The chemical problem at this site on a haloacid dehalogenase-like hydrolase from Desulfovibrionaceae is one of mixed surfaces. Hydrophobic side chains lie beside acidic and basic ones, and a binder that covers the first must also accommodate the second. Every structure and outcome here is a computational prediction, and none comes from an assay.

Target sequence: MILGIDFDNTLVCYDGLFHAAARERGLIPESVPRSKQGVRDYLRAVGREDDFTVLQGYVYGPGIRNASPFPYAVEGIRALLASGAEVCIISHKTRTPILGPRYDLHQAALDWLREQHFFAEGMLTPDRVFLEESKEAKAGRIADMGCTHFVDDLPEFFRLPQFPQDTRRMLFSPQSRNAVSDESWLCFHSWRAICRYCMRHGD

Starting sequence of the 82-residue minibinder: NSSDEESFRRLMRALRRFLRAARRRSSSSSSSSSSSSARRSSSRVAKARFALRVQARRLLRKGGAGVRRLARLIWRLFFSDE

The binder meets the site with helices 1 and 2. Each trial mutates the incumbent, the best design so far. Target residues are labelled as such, and all others are the binder's.

## Trial 1: positions 47 and 58

K47->R and R58->Q both fall in helix 2. K47 rests on target D127 and F130 and hydrogen-bonds to the target V129 backbone, while R58 grazes target I2 and G146. Per the model, the pair probably boosts affinity, and it becomes the incumbent.

R47 keeps the packing without the hydrogen bond, R10 loses its bond to the target A143 backbone, and Q58 settles against target I2. Removing a charge beside that isoleucine may help, but neither mutation is tested alone.

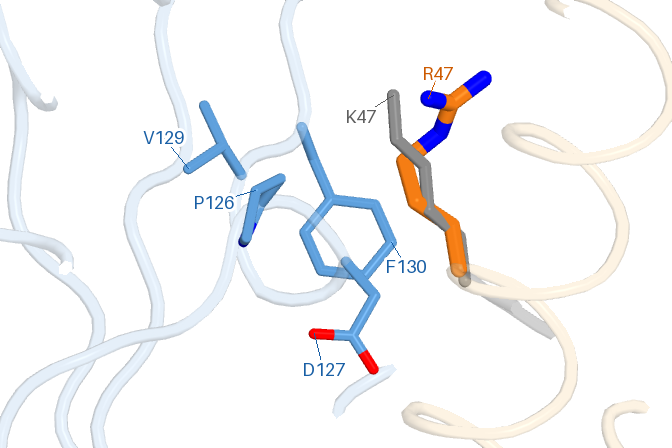
K47->R beside target D127, V129 and F130, with the old side chain gray, the new one orange and target residues blue. Throughout, dashed lines are the polar contacts of just the one model drawn; the text goes by what most predictions agree on, which may be fewer bonds.

## Trial 2: positions 17, 61 and 62

The mutations are R17->N, R61->K and K62->H. R17, in helix 1, forms a salt bridge with target D144 but sits near the like-charged target R141. R61 and K62 hydrogen-bond to the backbone of target G84 and D203, respectively. Next to the incumbent, the variant is predicted to bind about equally well and is not kept.

N17 loses steady contact, K61 and H62 only brush target D203, and R13 gains packing on target D144. Position 17 may shed an attraction and a repulsion that roughly cancel.

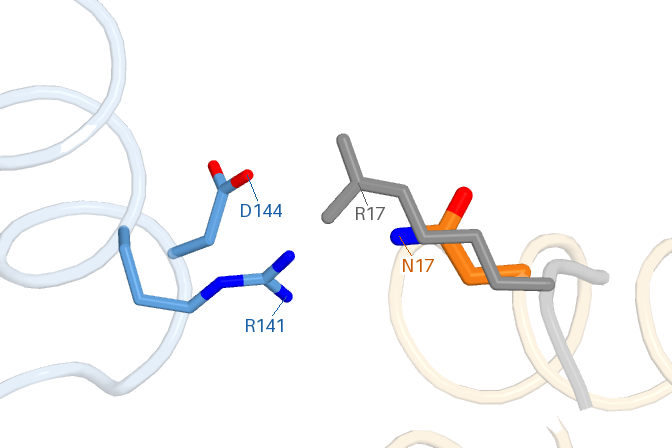
R17->N with target R141 and D144.

## Trial 3: positions 13, 53 and 55

This trial combines R13->H, R53->H and Q55->R. R13 pairs with target D144, R53 pairs with target E86 near target R128, and Q55 hydrogen-bonds to the target M145 backbone. The computed effect on binding is strongly unfavorable, and the incumbent stays.

The model cannot place this variant reliably. Histidine is shorter than arginine and mostly neutral, so the salt bridges may suffer, though the bulkier R55 could also be responsible.

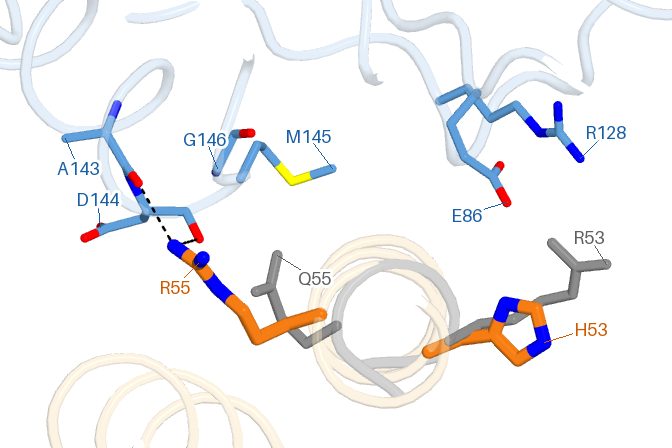
Q55->R and R53->H with target E86, R128, D144 and M145.

## Trial 4: positions 20 and 51

R20->A changes a helix 1 residue with no lasting target contact, and A51->V changes a helix 2 residue lying against target M145. With both, the binder is predicted to hold the target more firmly, and they carry forward.

A20 makes no steady contact either, but V51 reaches target F130 as well as M145. Fuller hydrophobic packing is the likely reason, although it is not isolated.

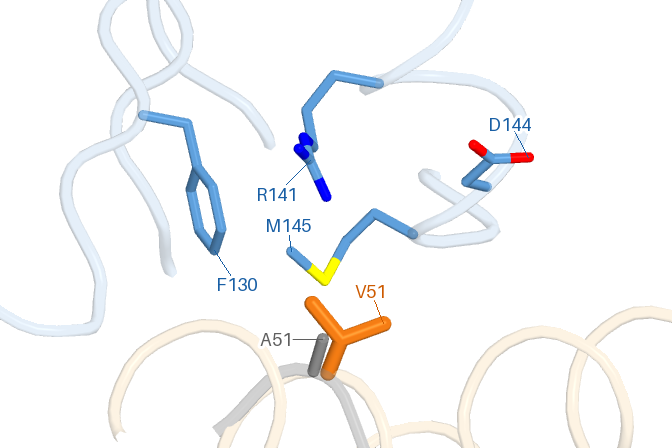
A51->V with target F130 and M145.

## Trial 5: positions 2 and 13

S2->E and R13->K lie in helix 1, where S2 has no steady partner and R13 bridges to target D144. With the incumbent as the baseline, predicted affinity stays about level, and neither is kept.

E2 finds no partner, while K13 retains the salt bridge and packs against target D144. Lysine appears to be an adequate substitute.

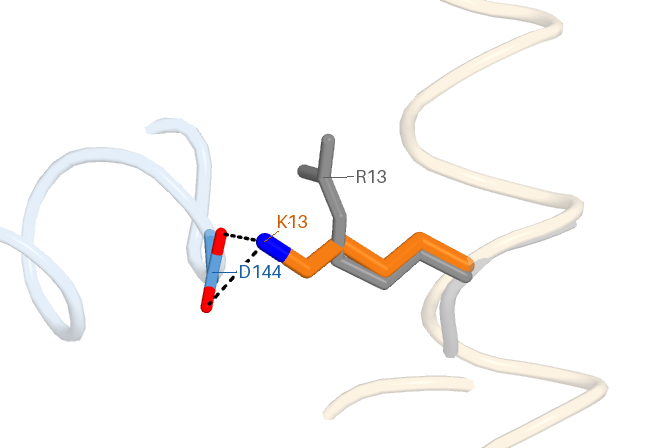
R13->K with target D144.

## Trial 6: positions 41 and 59

S41->A and L59->V alter helix 2 residues that do not engage the target. Once they are in place, the modelled binder binds much as before, so the incumbent stands.

The new side chains also stay out of the interface, which probably explains the result. R10 loses packing on target D144 at no evident cost.

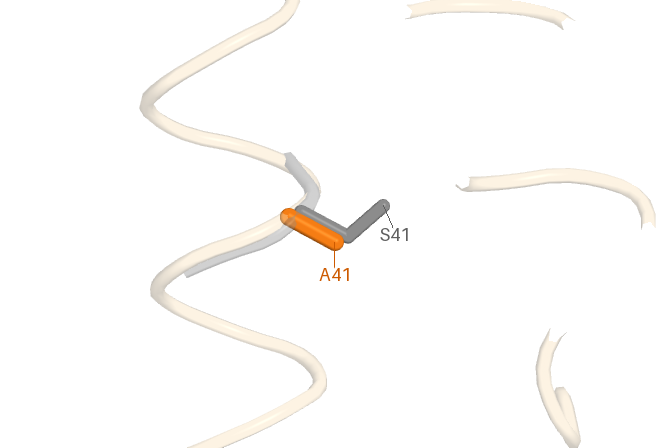
S41->A, with no target residue close enough to draw.

## Trial 7: positions 6 and 57

E6->D shortens an acid near the like-charged target D166, and R57->Q replaces a salt-bridge partner of target E86. Per the model, the pair probably lowers affinity, and it is dropped.

D6 still faces the same charge, and Q57 hardly reaches target E86. The lost salt bridge is the more plausible cause.

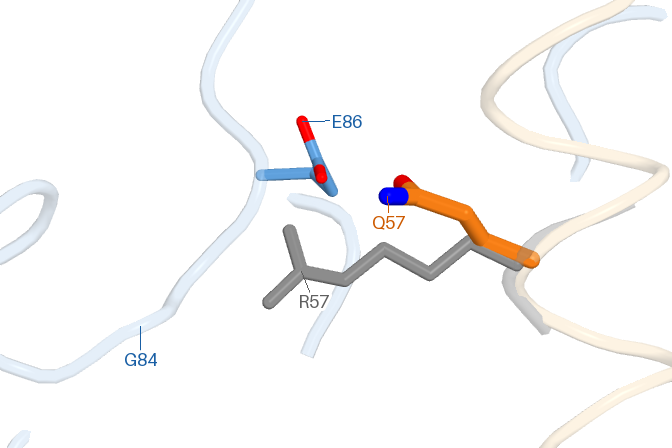
R57->Q with target G84 and E86.

## Trial 8: positions 50, 54 and 62

Helix 2 receives F50->N, V54->I and K62->H. F50 lies against target C88, R128, F130 and M145, and V54 against target I2, E86 and M145. K62 now only skims target D203. Next to the incumbent, the variant is predicted to bind far worse and is discarded.

No dependable binding geometry emerges. A small polar asparagine probably cannot replace the ring's broad packing, though I54 might also crowd its neighbors.

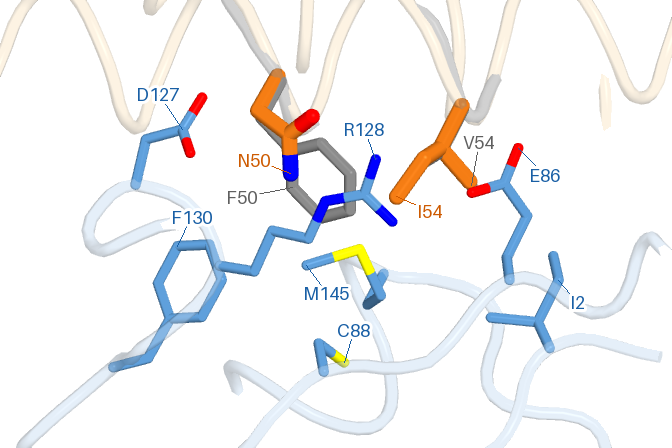
F50->N and V54->I laid onto the earlier design's pose, with target I2, C88, F130 and M145.

## Trial 9: positions 6 and 47

E6->K reverses the charge near target D166, and R47->K restores the original residue against target D127 and F130. The computed effect is roughly neutral, leaving the incumbent in place.

K6 forms a salt bridge with target D166, and K47 regains the bond to the target V129 backbone. These attractive contacts do not explain the flat result.

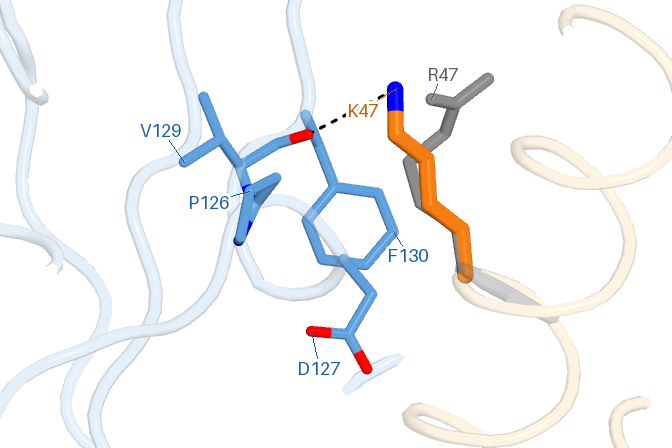
R47->K with target D127, V129 and F130.

## Trial 10: positions 10 and 46

The mutations are R10->N and A46->D. R10 lies along target D144 and G146, while A46 is at the edge of contact with target D127. With this pair, the binder is predicted to hold the target far less firmly, and both are dropped.

N10 no longer engages the target, and D46 remains marginally in touch with target D127. Lost packing, repulsion between the aspartates, or both could account for the drop.

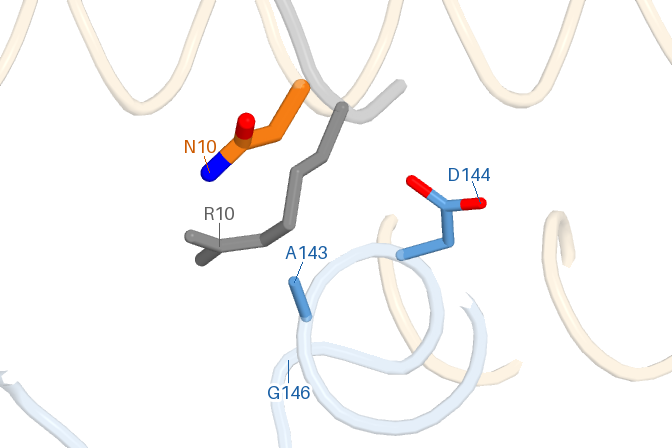
R10->N with target A143, D144 and G146.

## Trial 11: positions 13 and 50

R13->L replaces a salt-bridge partner of target D144, and F50->Y adds a hydroxyl to the ring lying on target C88, R128, F130 and M145. Predicted affinity stays near the incumbent's baseline, and neither is retained.

L13 packs on target D144. Y50 preserves the ring's contacts, extends them to target E86 and D127, and hydrogen-bonds to target E86. Either both mutations are tolerated or a gain offsets a loss.

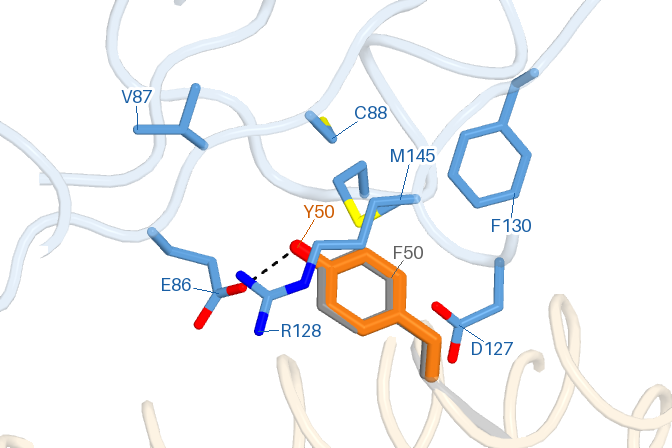
F50->Y with target E86, C88, R128, F130 and M145.

## Trial 12: positions 6, 13 and 43

E6->K and R13->K are combined with S43->A. E6 sits near target D166, R13 bridges to target D144, and S43 in helix 2 has no steady target contact. Once these are made, the binder is predicted to bind more tightly, and the variant becomes the incumbent.

K6 pairs with target D166, K13 pairs with and packs on target D144, and R10 loses its packing there. A43 makes no steady contact. Charge matching may contribute, and alanine may steady the helix. Each lysine appeared earlier in a neutral trial, so the credit belongs to the combination.

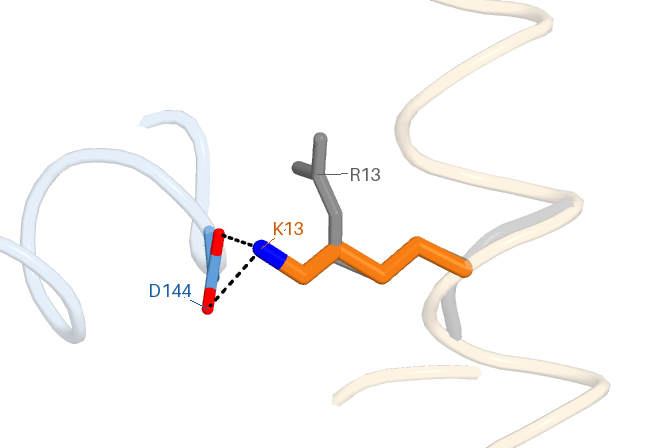
R13->K with target D144.

## Trial 13: positions 17, 22 and 79

R17->N comes with A22->R in helix 1 and F79->L in a loop. Only R17 engages the target, bridging to target D144 near target R141. Per the model, the set probably leaves affinity about unchanged, and it is not kept.

None of the new residues holds a target contact. As in trial 2, the R17 salt bridge seems dispensable.

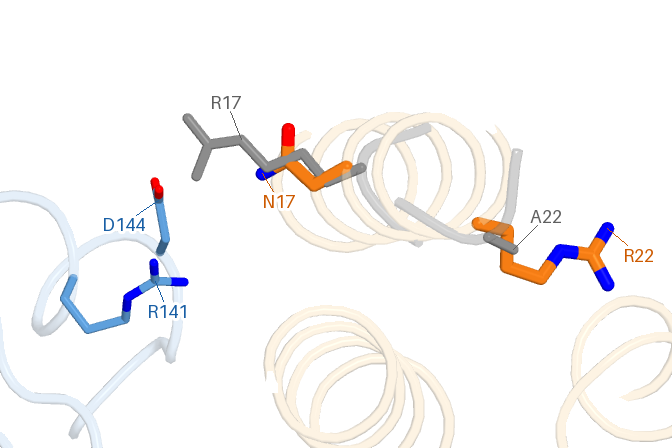
R17->N and A22->R with target R141 and D144.

## Trial 14: positions 47 and 55

The mutations are R47->Q and Q55->L. R47 rests on target D127 and F130, and Q55 hydrogen-bonds to the backbone of target D144 and M145. Next to the incumbent, the variant is predicted to bind about equally well and is set aside.

Q47 keeps the packing and bonds to the target V129 backbone, while L55 makes only glancing contact. R10 gains a backbone bond to target A143, packing on target D144 and a salt bridge with target D166. These gains may compensate for the loss at position 55.

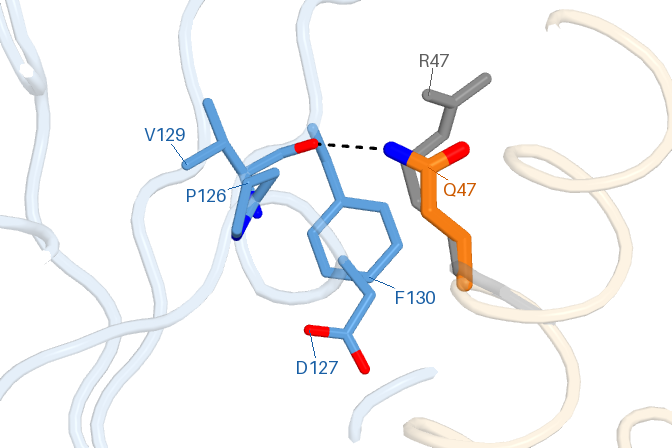
R47->Q with target D127, V129 and F130.

## Trial 15: positions 17, 40 and 54

This trial makes R17->K, R40->L and V54->E. R17 bridges to target D144, R40 grazes target R95, and V54 nestles against target I2, E86 and M145. The computed effect is strongly unfavorable, and the incumbent stays.

The model finds no trustworthy arrangement of the complex. E54 is the main suspect, since it would put a carboxylate against hydrophobic side chains and beside another acid.

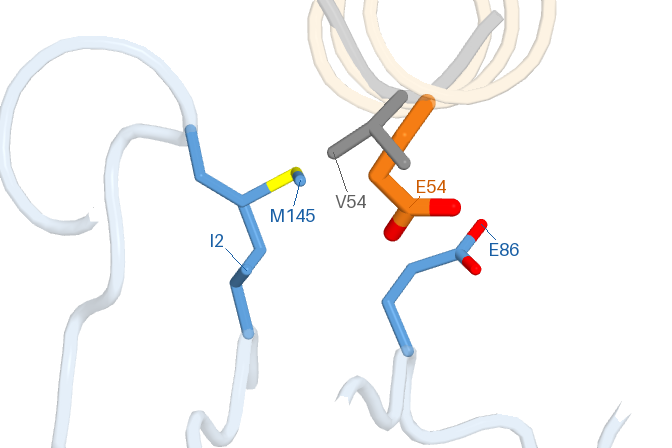
V54->E laid onto the earlier design's pose, with target I2, E86 and M145.

## What the target wants

The best design comes from trial 12 and carries E6->K, R13->K, R20->A, S43->A, K47->R, A51->V and R58->Q. It is predicted to bind far better than the start, with a confidently modelled interface.

Final sequence: NSSDEKSFRRLMKALRRFLAAARRRSSSSSSSSSSSSARRSSARVARARFVLRVQARQLLRKGGAGVRRLARLIWRLFFSDE

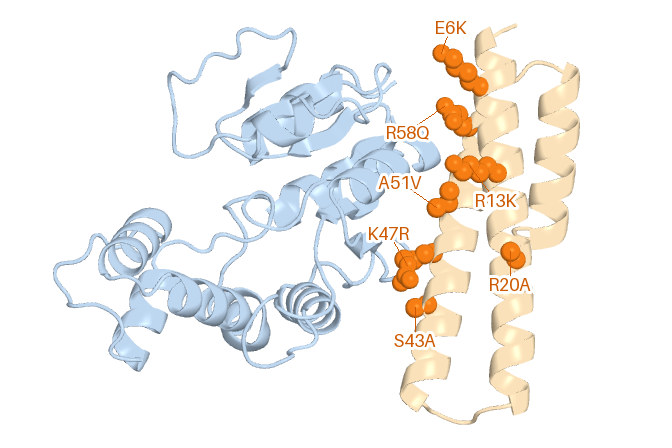
The final complex, with the target pale blue, the binder pale orange and side chains that differ from the start as orange spheres.

The predictions favor a hydrophobic center on helix 2, with an aromatic ring at 50 and valines at 51 and 54, together covering target I2, F130 and M145. Beside it they favor R53 and R57 facing target E86. On helix 1 they favor the long R10 against target G146, and lysines at 6 and 13 toward target D166 and D144, although leucine at 13 also appears in a neutral variant. Position 47 accepts arginine, lysine or glutamine against target D127 and F130, and the polar contacts at 17, 55, 61 and 62 look negotiable.

The predictions argue against a small polar residue at 50, an acid at 54 or 46, shortening R10, and removing the positive charges facing target E86. Each of these warnings is inferred from mutations made in combination.